Substitutions in a minibinder against a Neisseria DUF4298 protein

The target was a DUF4298 domain-containing protein from Neisseria, possibly just one domain of it. Its site was mostly helical, combining aromatic residues such as Y52, F53, W87 and W98 with aliphatic L101 and V105, basic R102, and acidic E49, E83, D84 and D109.

Target sequence: MNTLPDAAAAQARINEIQQLYREWTELLPKLEAARQDWRRGEAIMRQLEKFYFDGEYARYHQAIENGLNIDLHTAGEYSVMGEDTLWNAGAEQQALAWQWLRAAVAVLDRGGEEAV

The binder was a 63-residue design with three helices.

Starting sequence: NPDRGPGTPRQRYQRRLAAHRREEAAREFLAEFLAAGGLQRLIKVVKENPNITLVELVEILKQ

Co-folded model of the target and the binder:
Amino acid sequence: MNTLPDAAAAQARINEIQQLYREWTELLPKLEAARQDWRRGEAIMRQLEKFYFDGEYARYHQAIENGLNIDLHTAGEYSVMGEDTLWNAGAEQQALAWQWLRAAVAVLDRGGEEAV
Amino acid sequence: NPDRGPGTPRQRYQRRLAAHRREEAAREFLAEFLAAGGLQRLIKVVKENPNITLVELVEILKQ
Repeated sequence: MNTLPDAAAAQARINEIQQLYREWTELLPKLEAARQDWRRGEAIMRQLEKFYFDGEYARYHQAIENGLNIDLHTAGEYSVMGEDTLWNAGAEQQALAWQWLRAAVAVLDRGGEEAV
Repeated sequence: NPDRGPGTPRQRYQRRLAAHRREEAAREFLAEFLAAGGLQRLIKVVKENPNITLVELVEILKQ
């Protein structure tokens, strides 16, 4: 007899789903843009990492201690010759990488409601 | 929130360099592990260990 769902309830649910889909389609290009910014950040961080660990930072730090006349002033930001500036940037990148990984795991393993 | 730790600036830099080298080795292993199809094991270990570091993760995956 009542094999069809209620039309008003069905319409309301379909409208609700349509609204959620619209919100998703608006979010997706922002998420894609953030992913491209992440890739650019990776390329930048490789260069900063190379500078800090592959000899240049240590050479310039020693030279500046020995009187090399370098202006390290940079308005509104930390100097890259500061002891912690590039180290902290690397730590920030790694923290975000872990956050992205755990967020992706939550989606890819959403059926895994295992006990800890 | 950096942890400078004890010692002179040069001693602190050397410890950072040593840590960086260990992480480079861990990344190399992880890349090969994932290429060999290890993704499900990675997911399981990450879920079970919410504060795991990269070096610790690789040590577990090598078992």

Every structure and binding effect here was computed, not measured. Each variant was built on and compared with the best design so far, called the reference, which was initially the starting design. Substitutions always refer to the binder, and the residues they contacted belong to the target.

1. R12K and E23D changed the first helix, where R12 had formed a salt bridge with E83 and E23 a hydrogen bond with Q94. Predicted binding was essentially unchanged, and the reference stayed. K12 paired with both E83 and D84, the shorter D23 only grazed Q94, and binder R4 lost its contacts with the acidic pair. Lysine kept the positive charge and may have covered for R4.

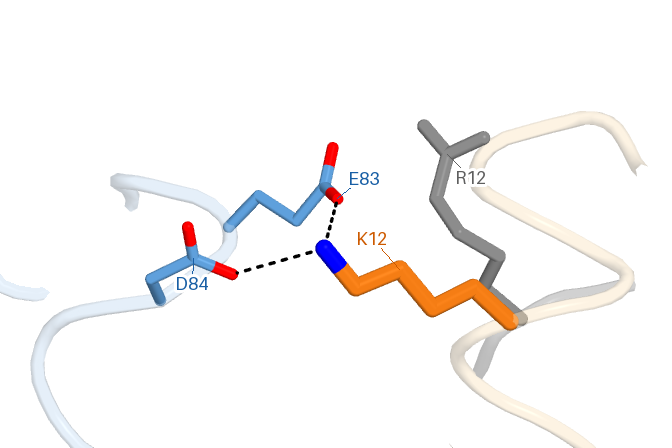
R12K beside target E83 and D84, with the old side chain gray, the new one orange and target residues blue. In every panel, a dashed line is a polar contact in that particular model; only those that persist from model to model count as bonds in the text.

2. Y13W and K47H came next. In the first helix, Y13 had packed against Y52 and Y57 and hydrogen-bonded to the Y52 backbone; in the second, K47 had touched V105 and formed a salt bridge with D109. The variant was expected to bind about as well as the reference and was not kept. W13 preserved the tyrosine's contacts and added F53 and A58, while H47 hydrogen-bonded to D109. The wider aromatic packing may have been offset by lost salt bridges, both there and between binder R27 and target E49.

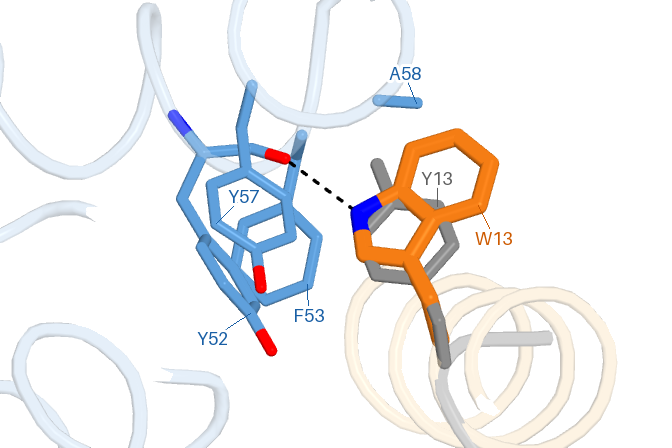
Y13W with target Y52, F53, Y57 and A58.

3. P50T and I52E altered the loop after the second helix. The P50 backbone had hydrogen-bonded to R102, and I52 had rested on W98. The pair was predicted to impair binding and was dropped. T50 hardly reached R102, and E52 made a backbone hydrogen bond to W98 in place of packing. A carboxylate probably suited that aromatic surface poorly, though neither substitution was tested alone.

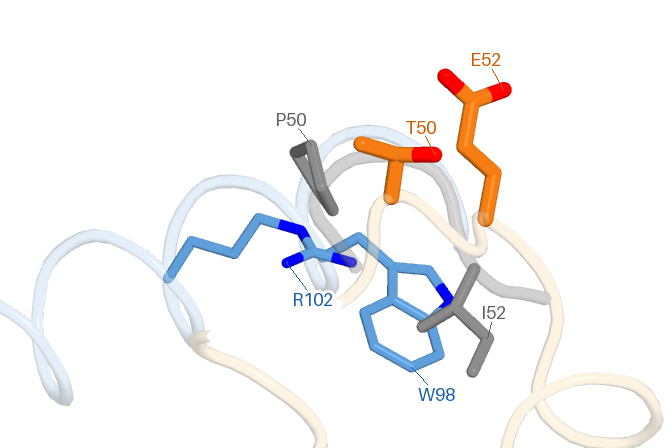
I52E and P50T near target W98 and R102, with the old binder laid onto the new pose.

4. R12D, R27M and K47N replaced three basic residues that had formed salt bridges with E83, E49 and D109, respectively. This variant was expected to be a far weaker binder and was discarded. No reliable bound arrangement emerged. Removing three positive charges, and adding a negative one near E83, plausibly spoiled the match to an acidic surface.

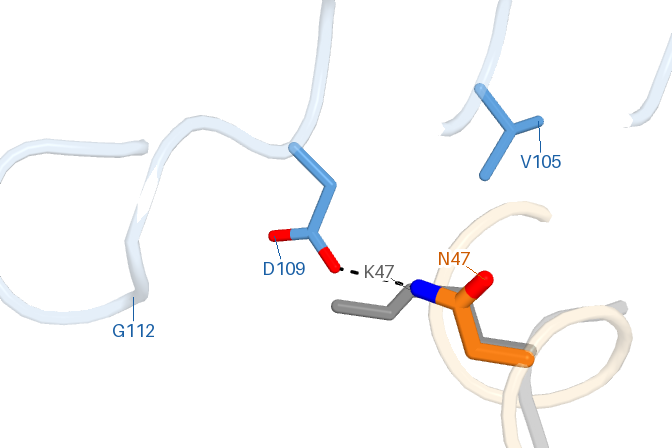
K47N with target V105, D109 and G112.

5. R16Q and R21I both lay in the first helix. R16 had hydrogen-bonded to Y52 and the E83 backbone, paired with D84 and packed against W87; R21 had no lasting partner. The variant was predicted to bind more weakly, so the reference stood. Q16 still touched W87 and hydrogen-bonded to Y52 and D84, while I21 remained out of contact. Neutral glutamine could not supply the salt bridge, a likely cost, and binder R4 also let go of E83 and D84.

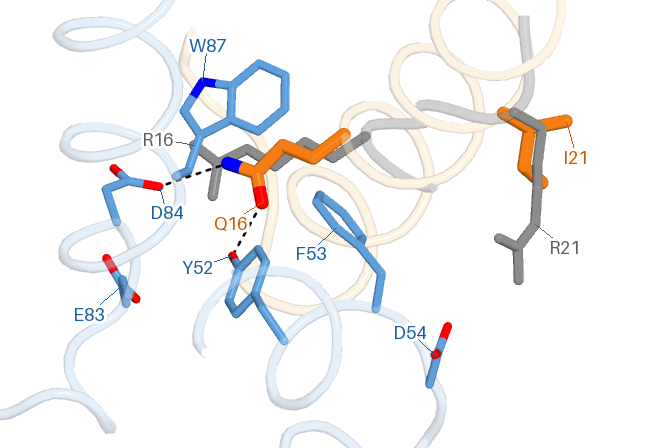
R16Q and R21I, shown with target Y52, F53, E83, D84 and W87.

6. R10N replaced a first-helix hydrogen-bond partner of Q62, and L57I replaced a third-helix leucine that just brushed W98. Together they were predicted to diminish binding sharply and were rejected. The complex could not be modelled with confidence. Those modest contacts did not explain so large a loss, although beta-branched isoleucine might have disturbed the binder's helix.

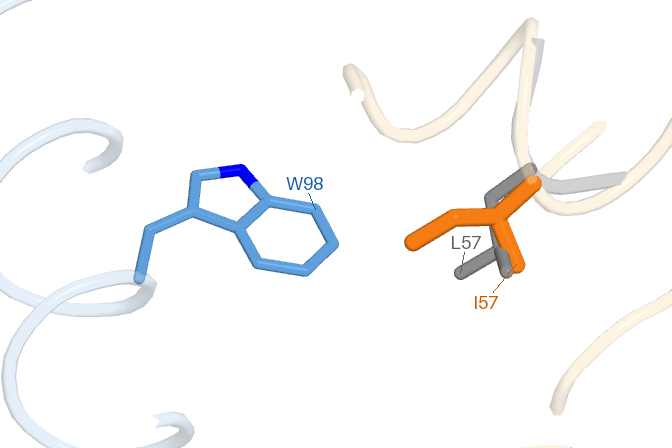
L57I near target W98.

7. I43L, N51W and I52Y changed the second helix and the following loop. I43 had packed against V105 and D109, N51 had grazed R102, and I52 had lain on W98. No real change in binding was predicted, and the reference remained. L43 kept V105, W51 made only glancing contacts, and Y52 of the binder hydrogen-bonded to W98 through backbone. New packing of binder V46 on V105 and binder L57 on W98 may have balanced the losses.

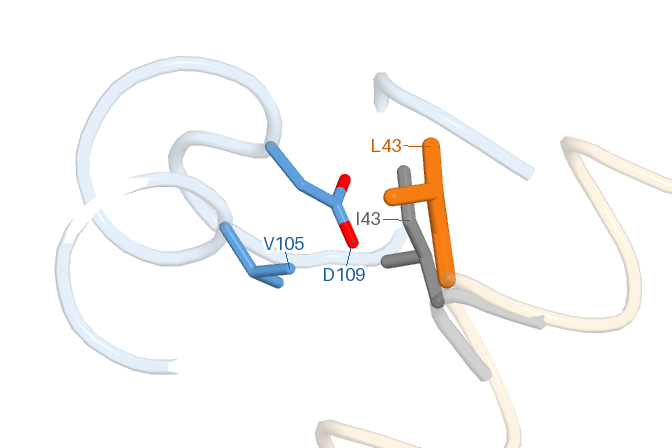
I43L with target V105 and D109.

8. P2R and P9F replaced two prolines near the N-terminus. P2 had no steady contact, and P9, in the first helix, scarcely touched E83. Binding was predicted to stay much the same, so neither was carried forward. R2 found no partner, whereas F9 packed against Y57, H61 and E83. Extra contact at this edge apparently counted for little.

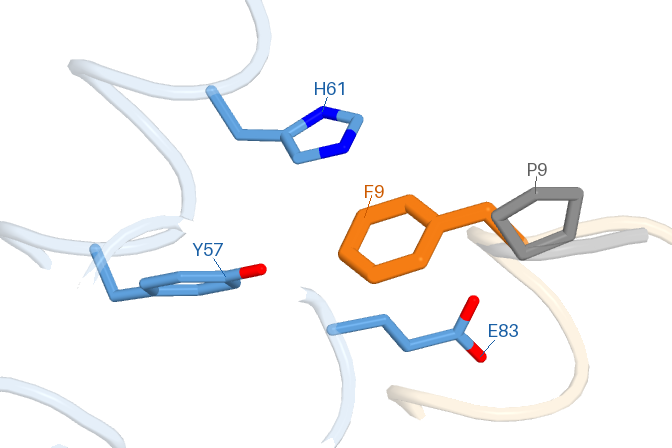
P9F with target Y57, H61 and E83.

9. R16Q returned with R27Y and L54F. R16 had engaged Y52, E83, D84 and W87, R27 had paired with E49, and L54, in the third helix, had skimmed W98. The variant was predicted to bind far more weakly and was set aside. It had no dependable bound structure. The loss exceeded that in variant 5, suggesting an added cost from removing the second salt bridge or enlarging residue 54.

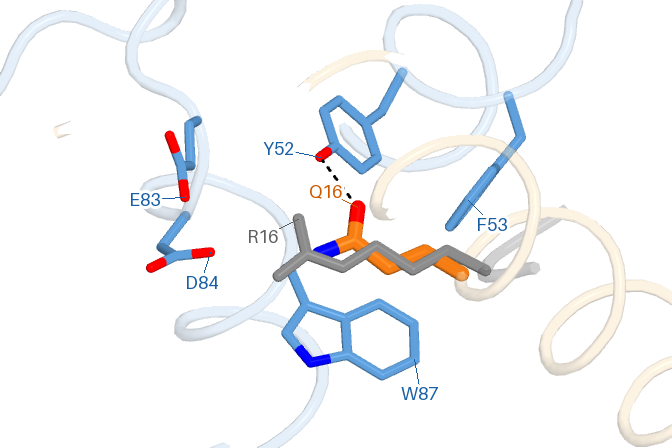
R16Q with target Y52, F53, E83, D84 and W87.

10. P50G and L57P replaced the loop proline whose backbone bonded to R102 and the leucine at the edge of W98. A much weaker binder was expected, and the reference was retained. No convincing complex formed in the model. Proline inside the third helix could have broken it, and glycine could have loosened the loop.

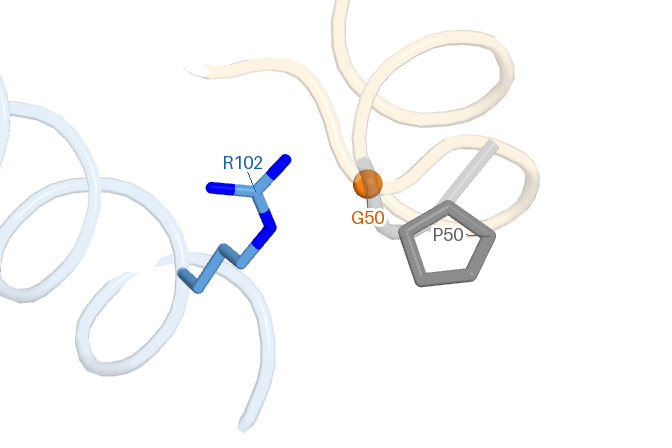
P50G beside target R102.

11. R16T and R27L exchanged the arginines that had paired with D84 and E49. This was predicted to impair binding severely, and the variant was dropped. Its placement on the target was uncertain. As in variant 9, both arginines were gone, which suggested that the first helix relied on their charge and reach.

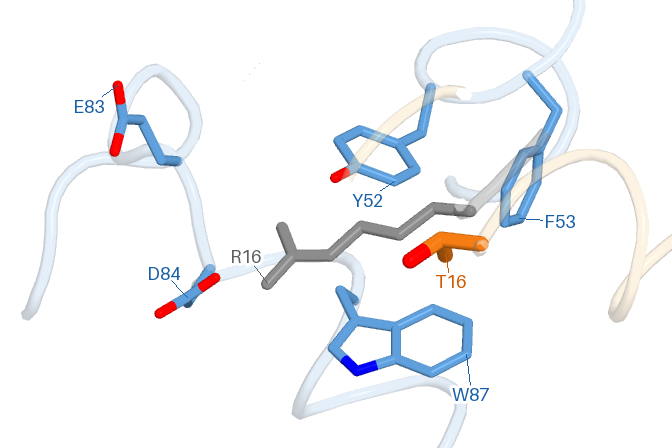
R16T with target Y52, F53, E83, D84 and W87.

12. R4N, Y13A and L57Y touched three regions. R4, in the N-terminal loop, had contacted E83 and paired with D84, Y13 had packed against Y52 and Y57, and L57 had bordered W98. The set was predicted to diminish binding greatly and was not kept. No trustworthy pose was found. Alanine could not reproduce the ring's packing, but the lost charge or the bulkier residue 57 might equally have contributed.

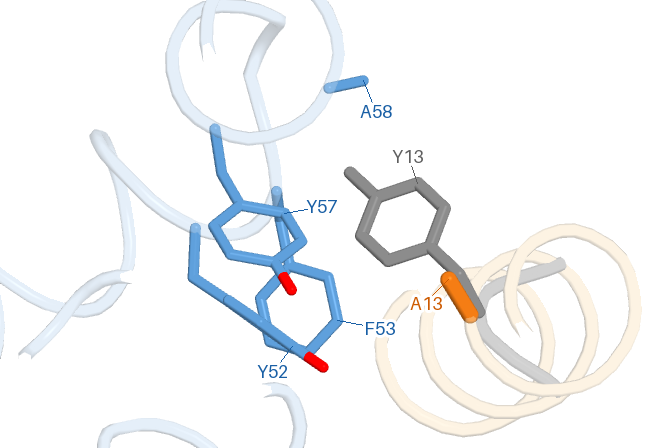
Y13A with target Y52, F53, Y57 and A58, the variant laid onto the earlier design's pose.

13. E23K, K47R and P50A replaced the partner of Q94, the lysine against V105 and D109, and the proline bonded to R102. The combination was predicted to improve binding and became the reference. K23 and A50 barely reached their predecessors' partners, and R47 packed against D109. Meanwhile binder V46 gained L101 and V105, and binder L57 settled onto W98. Better hydrophobic packing and one less negative charge facing an acidic target may have helped, but no single substitution could be credited.

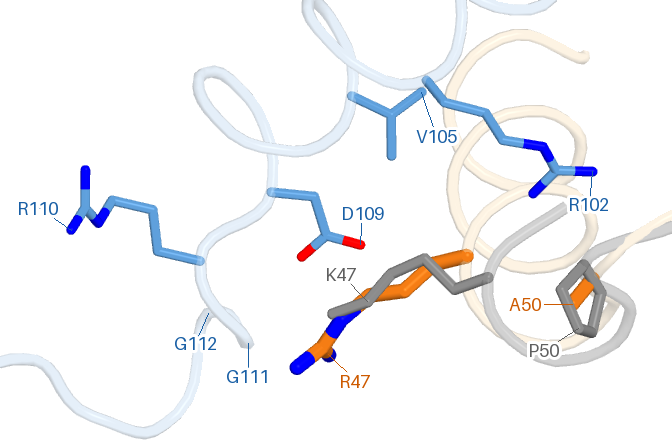
K47R and P50A with target R102, V105, D109, G111 and G112.

14. K23L and L42F were made on this new reference. K23 had only grazed Q94, and L42, in the second helix, had no persistent target contact. The variant was predicted to bind more tightly and took over as the reference. L23 remained marginal, but F42 packed against L101. Binder L54 also gained W98, although binder V46 lost V105. The larger ring plausibly reached hydrophobic surface that leucine had missed.

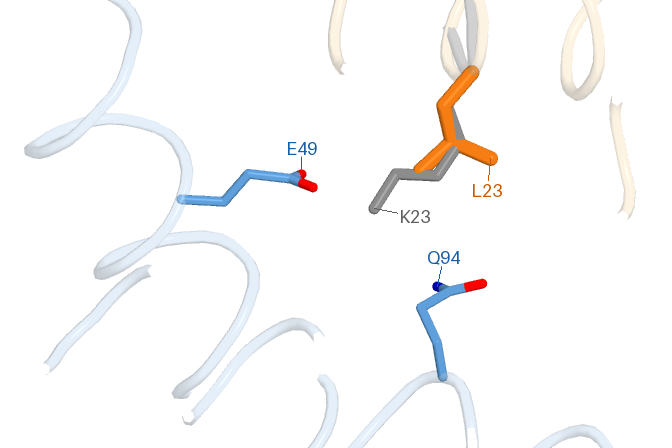
K23L near target E49 and Q94.

15. R27I replaced the salt-bridge partner of E49, and F42L reversed the substitution that had reached L101. The result was expected to be a weaker binder, so variant 14 remained the reference. Neither I27 nor L42 held a steady contact. Either loss could have mattered, and the return of binder V46 to V105 evidently did not compensate.

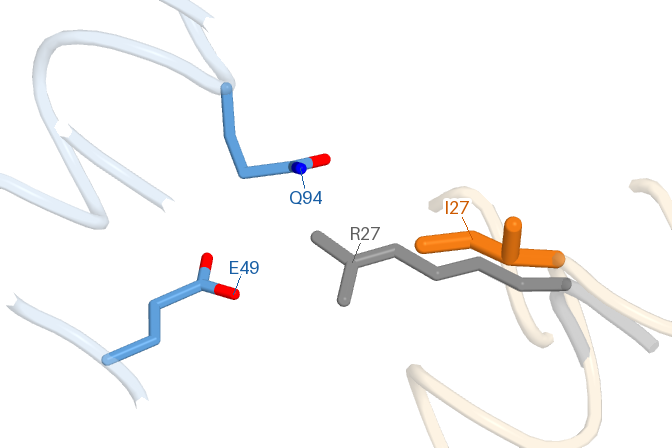
R27I near target E49 and Q94.

16. R4T and L54G replaced an arginine now paired with both E83 and D84 and a leucine packed against W98. The pair was predicted to impair binding heavily and was rejected. T4 had no stable partner, G54 hardly touched W98, and binder I52 lost its packing there too. Since R4's contacts had vanished harmlessly in variant 1, uncovering W98 or destabilizing the third helix with glycine seemed important, though this was not isolated.

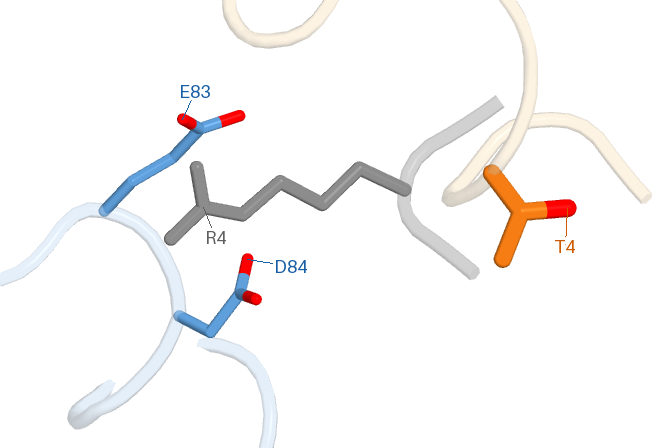
R4T with target E83 and D84.

The best design was variant 14, which carried E23L, L42F, K47R and P50A relative to the start. It was predicted to bind far more tightly than the starting design, with a confidently modelled interface.

Final sequence: NPDRGPGTPRQRYQRRLAAHRRLEAAREFLAEFLAAGGLQRFIKVVRENANITLVELVEILKQ

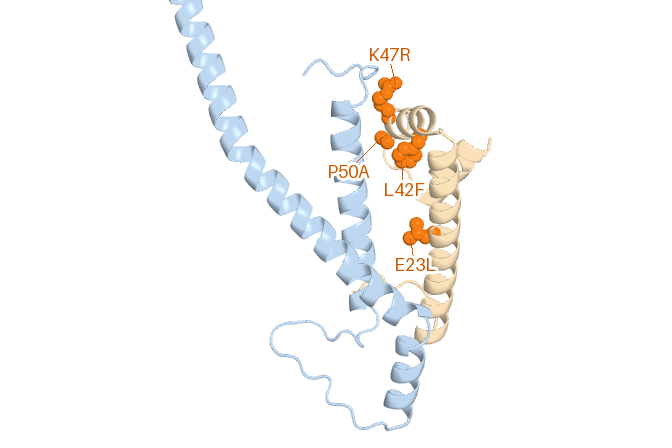
The final complex, with the target pale blue, the binder pale orange and side chains that differ from the start as orange spheres.

Overall, the predictions favored positive charge facing the target's acidic residues: binder R16 at D84, R27 at E49, R4 and a basic residue 12 near E83 and D84, and R47 at D109. They favored an aromatic residue 13 against target Y52 and Y57, with binder L17 and H20 covering target F53. At the other end, they favored hydrophobic binder residues F42, I43 and V46 on target L101 and V105, and I52, L54 and L57 around target W98, with loop backbone bonding to target R102.

The predictions disfavored removing several basic residues together, putting an acid at binder position 52, or introducing glycine or proline into the third helix. Every variant that replaced R16, R27, L54 or L57 was predicted to bind more weakly, but always with other substitutions present, so the importance of each remained an inference.